Antibody variants against an archaeal ArsR family transcriptional regulator

The binder, an antibody Fv, covers a surface of this ArsR family regulator where helices meet strands. Methionine, isoleucine and tryptophan side chains make a nonpolar patch there, alongside positively charged lysines and an arginine.

Target sequence: MTSDDLLPMIWDALGADRLTTLEATDRLEDLFKYRCPDDLAKTLMKFRKAGLIKGEISMDRGGWVWWVDDECRSKGV

Starting binder: VH: QVQLVQSGAEVKKPGASVKVSCKASGYTFTDFSMHWVRQAPGQGLEWMGYIEPKNGVAKYNEKFKGKATMTSDTSASTAYMELSSLRSDDTAVYYCARPDDEDPFALDYWGQGTTVTVSS VL: DIVMTQSPSTLSASVGDRVTITCKASQSVFAFFAWYQQKPGKAPKLLISDADSLQSGVPSRFSGSGSGTEFTLTISSLQPDDFATYFCQQNDLYPFTFGQGTKLEIK

The two are predicted to dock like this:
């Protein structure tokens, strides 16, 4: 998986927060000077399918919102 | 195996109501939302909303708020959609659909469809 | 609402052809996007989720690409079973919306 290095960065970007896809994208750029060459949404959904992050659509936030909890962290590196 | 079986075709007059059922089997009914999608004759697909059987909460496409009412009966593993104040432009095939196991909004399992015809 | 516009509306092709169907979103939907196949009298069948993830049991001749506002479905070598109508769908924001469909016909 080309994203093994991305998981720690995504977890750090999410932190203790619930972020939209755009907010997560912006925070990766702010924290790590990283711009995903593909759409970050593909990576986020892949990690969600693997149980490494969580996500759902929020009408209040206007799209997908992502977060990581202790259950997710227990499955990762 | 996941299976969604819908109630049979309905012919109604304008002003009537219809209640379409969708009986689920092959999975734990309360673990997944049940979506409703309509297809008018010769037209594309329109997402109408979903019901979460676990808590009875429905989310509607604004276009169908007041027209459609989505409910479920967890003891019967059955979702329902009622259409009220029927008009001729409500004539369509109505599908129930359940999401993929991992993606909650990619609709991987579909009922066979229920044709509702509204004519005077 | 996010408008999904497919092109072409109708595509005529022969068995063995490579075909491409395009879908354009009125605003970015990132990769929250799916492709469905529908045959006459049948329910839609999910082919691709997340813009490019092939569903289990879908032949490898189907592929998806794109993100943001433009997406493509490609069939690398058309088979008789592939003549159907194809719909795109965004699932980034409620209400989820479908494209108007592309009918793939035998030439």
């Amino acid at each position: 998986m080309t994203s093994d290095d991305l998981l720690p960065m995504i977890w750090d970007a999410l932190g203790a927060d619930r972020l939209t896809t755009l907010e997560a994208t912006d925070r990766l750029e702010d924290l790590f000077k990283y711009r995903c060459p593909d759409d970050l949404a593909k990576t986020l959904m892949k990690f969600r399918k693997a149980g490494l992050i969580k996500g759902e659509i929020s009408m209040d936030r206007g799209g997908w919102v992502w977060w990581v909890d202790d259950e997710c962290r227990s499955k990762g590196v | 195996q996941v299976q969604l079986v819908q109630s049979g075709a309905e012919v109604k007059k304008p002003g009537a109501s219809v209640k379409v059922s969708c009986k689920a089997s092959g999975y734990t009914f309360t673990d997944f939302s049940m979506h409703w999608v309509r297809q008018a004759p010769g037209q594309g697909l329109e997402w109408m909303g979903y019901i979460e059987p676990k808590n009875g909460v429905a989310k509607y496409n604004e276009k169908f708020k007041g027209k459609a009412t989505m409910t479920s009966d967890t003891s019967a593993s059955t979702a329902y959609m009622e259409l009220s104040s029927l008009r001729s432009d409500d004539t369509a095939v109505y599908y129930c659909a359940r999401p993929d196991d991992e993606d909650p909004f990619a609709l991987d399992y579909w009922g066979q469809g229920t044709t509702v015809t509204v004519s005077s | 609402d996010i408008v999904m516009t497919q092109s072409p509306s109708t595509l005529s092709a022969s068995v063995g052809d490579r075909v491409t169907i395009t879908c354009k979103a009125s605003q970015s939907v990132f990769a929250f996007f799916a492709w469905y196949q529908q045959k006459p009298g049948k329910a839609p069948k999910l082919l691709i989720s997340d813009a490019d993830s092939l569903q289990s049991g879908v032949p490898s001749r189907f592929s998806g690409s794109g993100s943001g506002t433009e997406f493509t479905l490609t069939i690398s070598s058309l088979q008789p079973d592939d003549f159907a109508t194809y719909f795109c769908q965004q699932n980034d924001l409620y209400p989820f919306t479908f494209g108007q469909g592309t009918k793939l016909e035998i030439k």

All structures and binding effects described here are computed, with none measured. Numbering runs sequentially along each chain rather than by an antibody scheme. Each candidate is made from the best design so far, called the parent, and its mutations carry forward only if it replaces that parent.

At the start, light-chain F32 lies against target T21, A41, M45, W64 and W66, while heavy-chain F105 meets target I57 and W64. Light-chain D50 and D52 form salt bridges with target K49 and K42, respectively.

1. Q: Would a candidate with light-chain D52G and Y94F lose grip on the target? A: Yes, its predicted grip loosens greatly. Glycine cannot keep the salt bridge to target K42, and phenylalanine removes the hydroxyl from a ring touching target I57 and M59. The lost charge is a plausible cause, but no reliable pose emerges to check this.

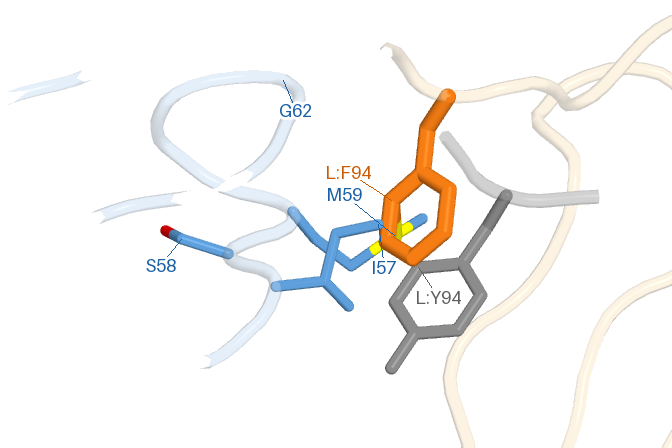
Light-chain Y94F near target I57, M59 and G62, with the old side chain gray, the new one orange and target residues blue. Each close-up shows one of several predicted models, with close polar atoms joined by dashes; some don't hold up in repeat predictions, and the text doesn't count them.

2. Q: Is the binder worse than the parent after heavy-chain V57A and light-chain Y94L? A: No, it is predicted to bind about the same, so the parent stays. The leucine keeps target I57 and trades M59 for contact and a backbone hydrogen bond with G62. Heavy-chain Y50 picks up target M59, while light-chain D50 and L93 lose packing, so the changes may cancel. Heavy-chain position 57 makes no lasting contact either way.

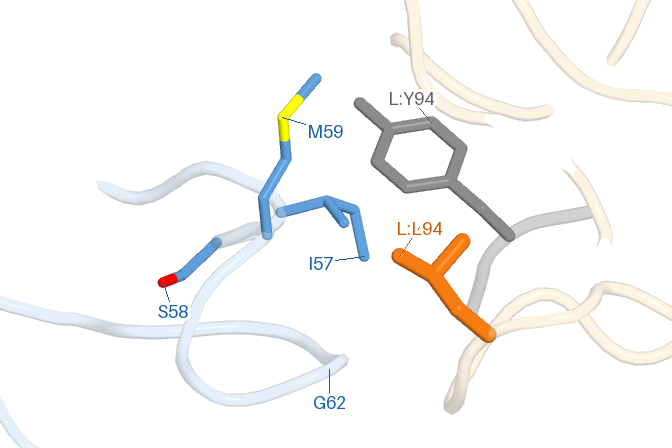
Light-chain Y94L near target I57, M59 and G62.

3. Q: Following heavy-chain E102Y and F105L with light-chain F30N and D50Y, how does binding compare with the parent's? A: It is predicted to be far worse. The mutations remove rings that meet target I57, W64 and T21, plus two acids near target K49. Both packing and charge attraction may suffer, though the new pose is uncertain.

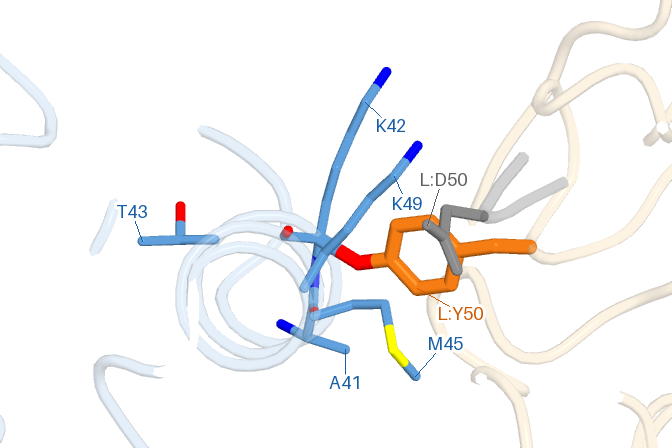
Light-chain D50Y near target K42, M45 and K49.

4. Q: Quick check on heavy-chain E102I with light-chain A31R, F32L and N91W: gain, loss, or wash? A: A large predicted loss, with no dependable pose. Leucine may cover the nonpolar patch less well than light-chain F32, and arginine brings positive charge to a position beside target K42. Neither effect is isolated.

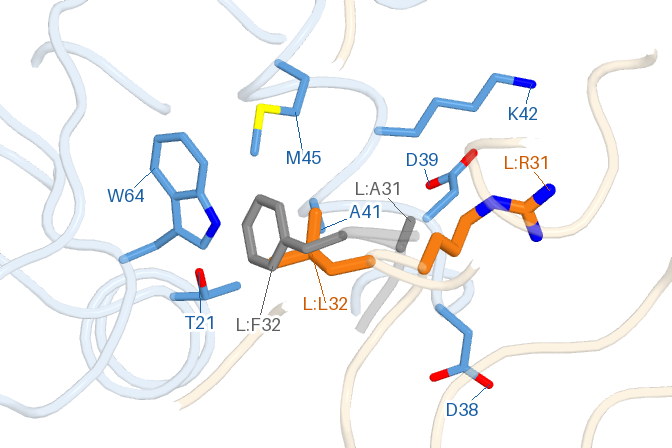
Light-chain F32L and A31R near target K42, M45 and W64.

5. Q: Is the candidate with light-chain F30N and D52Y a stronger binder than the parent? A: No, it is computed to be much weaker. It gives up both the ring on target T21 and the acid paired with target K42. Either could matter, and the new contacts cannot be placed with confidence.

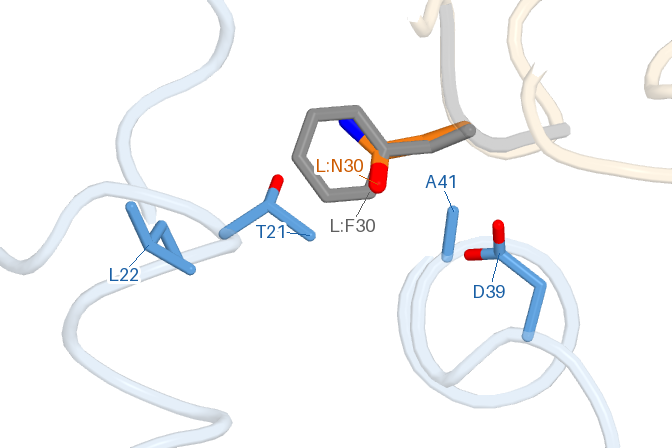
Light-chain F30N, laid onto the parent's pose, near target T21, L22 and A41.

6. Q: Would light-chain F32D and S49T loosen the binder's grip? A: Yes, the modelled grip loosens sharply and the pose is unresolved. Aspartate puts a charge where a ring lies against target M45, W64 and W66, which is probably costly. Threonine retains a hydroxyl, but whether it keeps serine's hydrogen bond to target K49 is unknown.

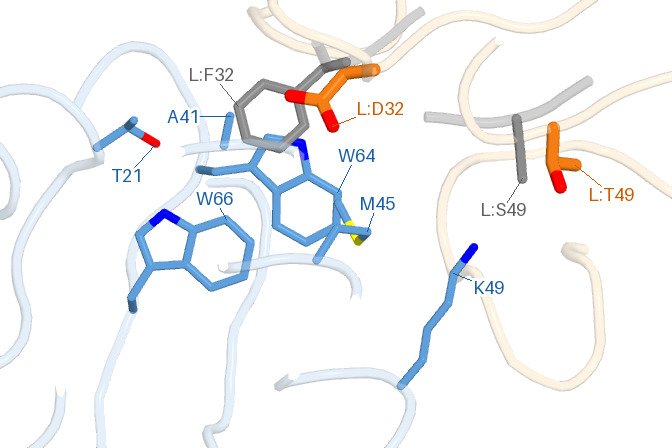
Light-chain F32D and S49T near target M45, K49, W64 and W66.

7. Q: Is the binder worse after light-chain F32I and D92I? A: Yes, far worse in the prediction, with no trustworthy pose. Light-chain D92 only grazes the target in the parent, so suspicion falls on the loss of light-chain F32. Isoleucine is nonpolar too, but may lack the reach and flat face this patch needs.

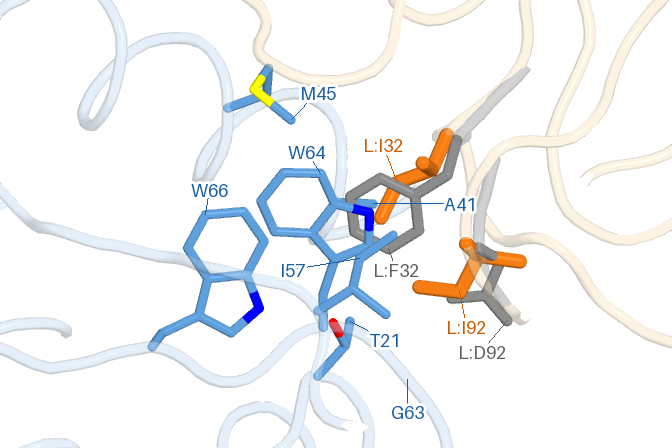
Light-chain F32I and D92I, laid onto the parent's pose, near target M45, I57 and W64.

8. Q: How does the binder compare with the parent following heavy-chain D103K and light-chain A31Y, D50Y and N91V? A: It is expected to bind worse. Two acids touching target M45 disappear, one also the partner of target K49, and a bulky ring replaces the alanine against target K42. Charge mismatch or crowding could be responsible, but the pose is too uncertain to tell.

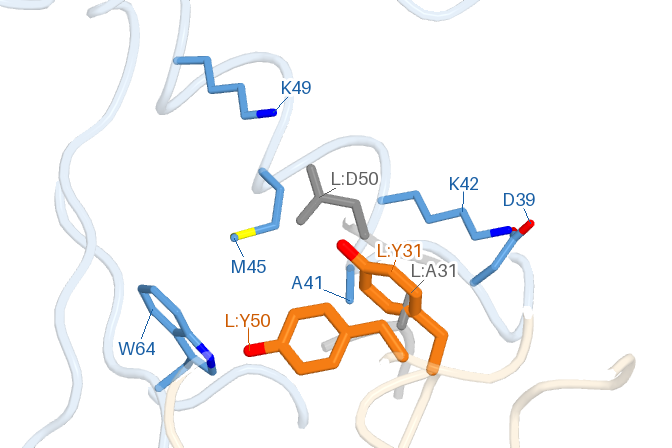
Light-chain A31Y and D50Y near target K42, M45 and K49.

9. Q: Light-chain F30W and F96Y: gain, loss, or wash? A: A large computed loss. The parent's phenylalanines rest on target T21 and I57, respectively. Both replacements stay aromatic, so extra bulk or a poorly placed polar group may be the trouble. No settled pose distinguishes these possibilities.

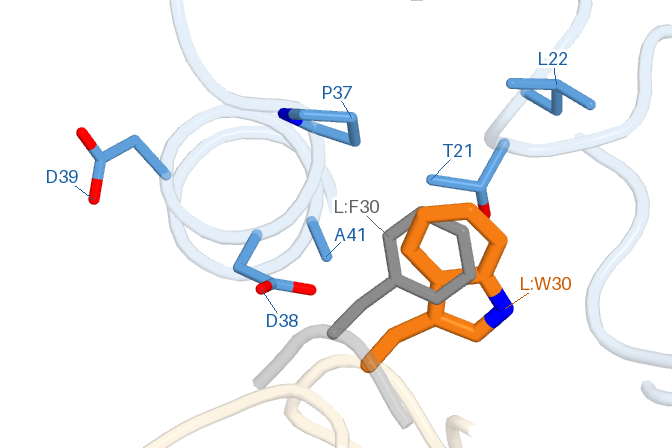
Light-chain F30W near target T21, L22 and D39.

10. Q: Do heavy-chain P99F and L107F with light-chain N91S and Y94L make a stronger binder? A: Yes, it is predicted to be stronger and becomes the parent. Light-chain L94 keeps target I57 and M59 and adds a backbone hydrogen bond with G62, while light-chain S91 preserves the backbone bond to target W64. Heavy-chain F99 only brushes target W64, and heavy-chain F107 makes no steady contact. They may reshape their loop, since heavy-chain D101 gains a salt bridge and hydrogen bond to target R48 as heavy-chain E102 and P104 release it. Heavy-chain F105 also reaches target M45. No single mutation can take the credit.

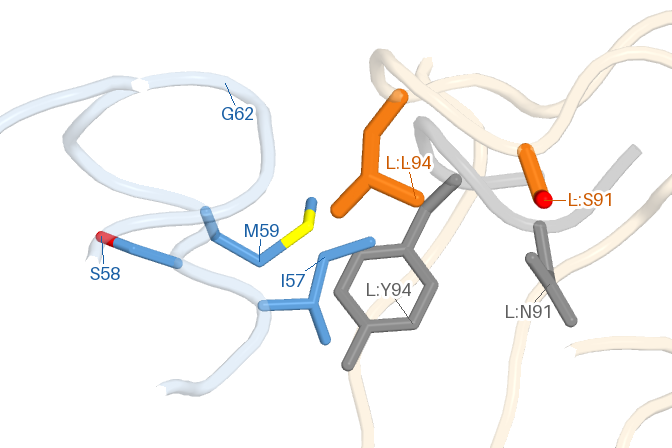
Light-chain Y94L and N91S with target I57, M59 and G62.

11. Q: Would the binder lose grip with heavy-chain Y50R and K59H plus light-chain A31F and L94D? A: Yes, its expected grip is far looser. Aspartate replaces the leucine against nonpolar target I57 and M59, and phenylalanine may crowd target D39 and K42. Both heavy-chain mutations also lie near target M59. Without a credible pose, the cause remains open.

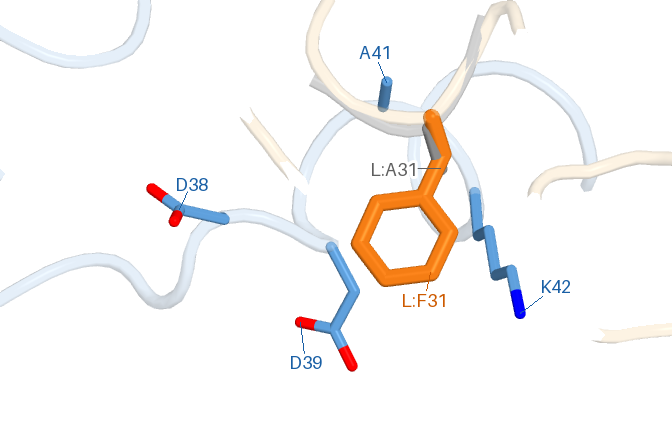
Light-chain A31F near target D39, A41 and K42.

12. Q: Do heavy-chain F105L and light-chain F30H make a worse binder than the parent? A: Yes, predicted binding is worse. The leucine holds target M45 and W64 but loses W66. The histidine keeps target T21 and exchanges L22 and D39 for A41, while light-chain F32 slips off target T21. Thinner nonpolar packing is a likely explanation.

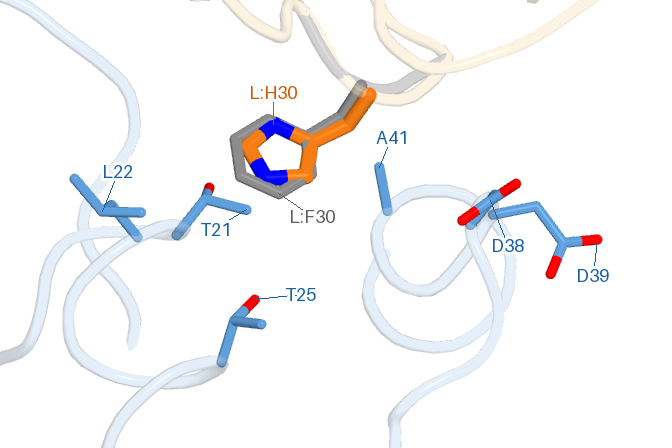
Light-chain F30H near target T21, L22, D39 and A41.

13. Q: Following light-chain D50R, D92F, L94I and F96G, how does binding compare? A: It is computed to be worse than the parent's. Isoleucine preserves the backbone bond with target G62, and the new phenylalanine reaches target T21. However, glycine gives up target I57, arginine sits near positive target K42, and heavy-chain F105 loses target W64. These costs seem to outweigh new packing by heavy-chain F99 and P104.

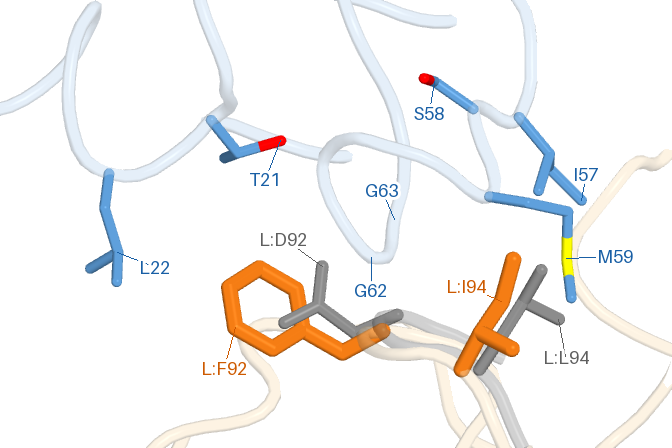
Light-chain L94I and D92F near target T21, I57, M59 and G62.

14. Q: Quick check on light-chain A31M and F32V: gain, loss, or wash? A: A large predicted loss, leaving the pose in doubt. Valine is probably too small to span the patch from target T21 to W66, and methionine may not fit where alanine meets target D39 and K42.

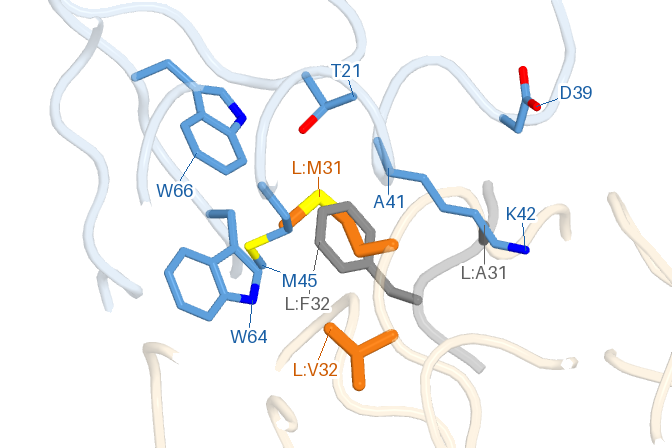
Light-chain A31M and F32V near target D39, K42, M45 and W64.

15. Q: Is the candidate with heavy-chain E52L, A58T and P104V plus light-chain F30H stronger than the parent? A: No, it is modelled as weaker. None of these heavy-chain positions steadily touches the target before or after. The histidine loses target L22 and D39, and light-chain F32 loses target T21. This echoes candidate 12 and points to the histidine, though indirect heavy-chain effects remain possible.

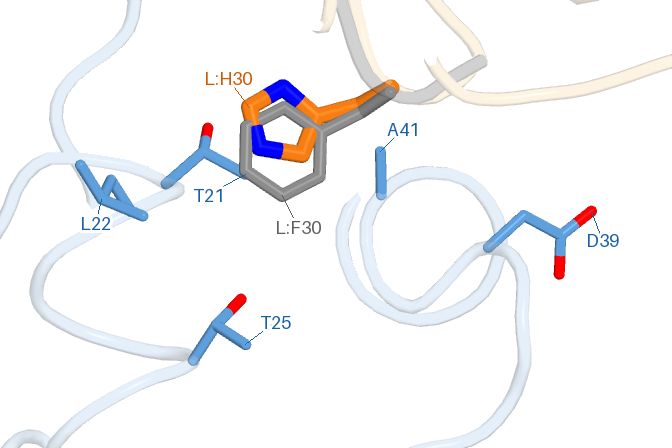
Light-chain F30H near target T21, L22 and D39.

16. Q: Would heavy-chain V57A and light-chain S91N cost the binder grip? A: No, its predicted grip tightens, and this candidate becomes the parent. The restored asparagine makes a backbone hydrogen bond to target W64, just as serine does. The alanine lightly touches target M59, and light-chain L94 adds packing against target G62. These small shifts do not clearly explain the gain.

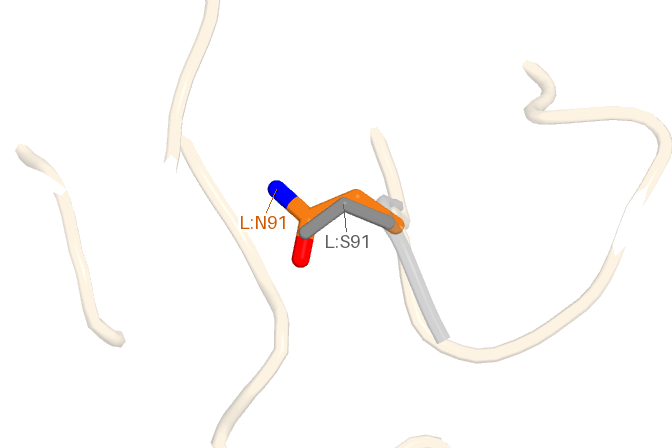
Light-chain S91N, with no target residue close enough to be drawn.

17. Q: Is the binder worse after light-chain L93A and L94D? A: Yes, it is predicted to bind far worse. Light-chain position 93 skims target G62 and G63 with either side chain. The aspartate touches target M59 but loses I57 and both the packing and backbone bond with G62, suggesting that this site needs a nonpolar residue.

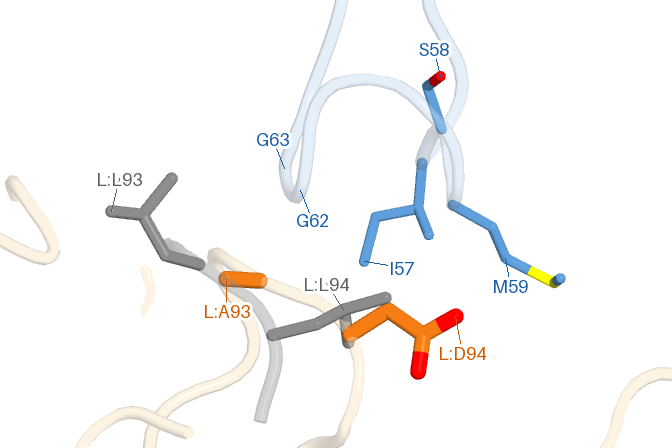
Light-chain L94D and L93A near target I57, M59, G62 and G63.

18. Q: Following heavy-chain F105Y and light-chain F96W, how does the binder compare with the parent? A: It is predicted to bind better, and both mutations are kept. Tyrosine retains the packing on target M45 and W64 and adds a hydrogen bond to R48, presumably through its hydroxyl. Tryptophan offers target I57 a larger ring. Either or both may contribute.

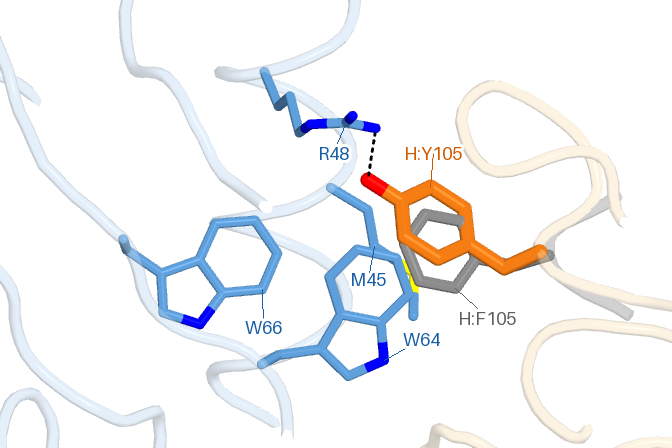
Heavy-chain F105Y near target M45, R48, W64 and W66.

Candidate 18 is the best design overall, with predicted binding far better than the start's and a moderately confident modelled interface. It carries heavy-chain V57A, P99F, F105Y and L107F, with light-chain Y94L and F96W.

Final binder: VH: QVQLVQSGAEVKKPGASVKVSCKASGYTFTDFSMHWVRQAPGQGLEWMGYIEPKNGAAKYNEKFKGKATMTSDTSASTAYMELSSLRSDDTAVYYCARFDDEDPYAFDYWGQGTTVTVSS VL: DIVMTQSPSTLSASVGDRVTITCKASQSVFAFFAWYQQKPGKAPKLLISDADSLQSGVPSRFSGSGSGTEFTLTISSLQPDDFATYFCQQNDLLPWTFGQGTKLEIK

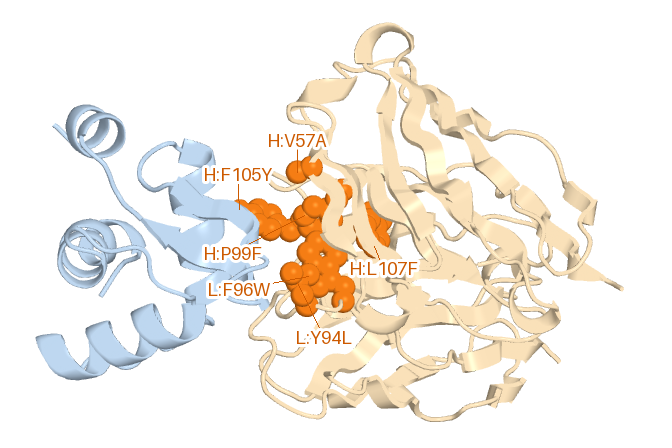
The whole final complex, with the target pale blue, the binder pale orange and side chains that differ from the start as orange spheres.

The predictions favor aromatic cover for the target's nonpolar patch. Light-chain F32 and heavy-chain Y105 share target M45 and W64, with heavy-chain F99 also on the latter. Light-chain F30 covers target T21 and L22, and light-chain W96 meets target I57. Light-chain position 94 suits a nonpolar residue such as leucine, which packs by target I57 and M59 while its backbone bonds to G62. Around this core, the predictions favor acids facing the target's positive charges: light-chain D52 for target K42, and heavy-chain D101 and D103 for target R48 and K49.

Because mutations come in groups, what to avoid is inferred from recurring patterns. On the light chain, predicted binding falls in every candidate that replaces F30 or F32, enlarges A31, removes the acid at 50 or 52, or puts aspartate at 94.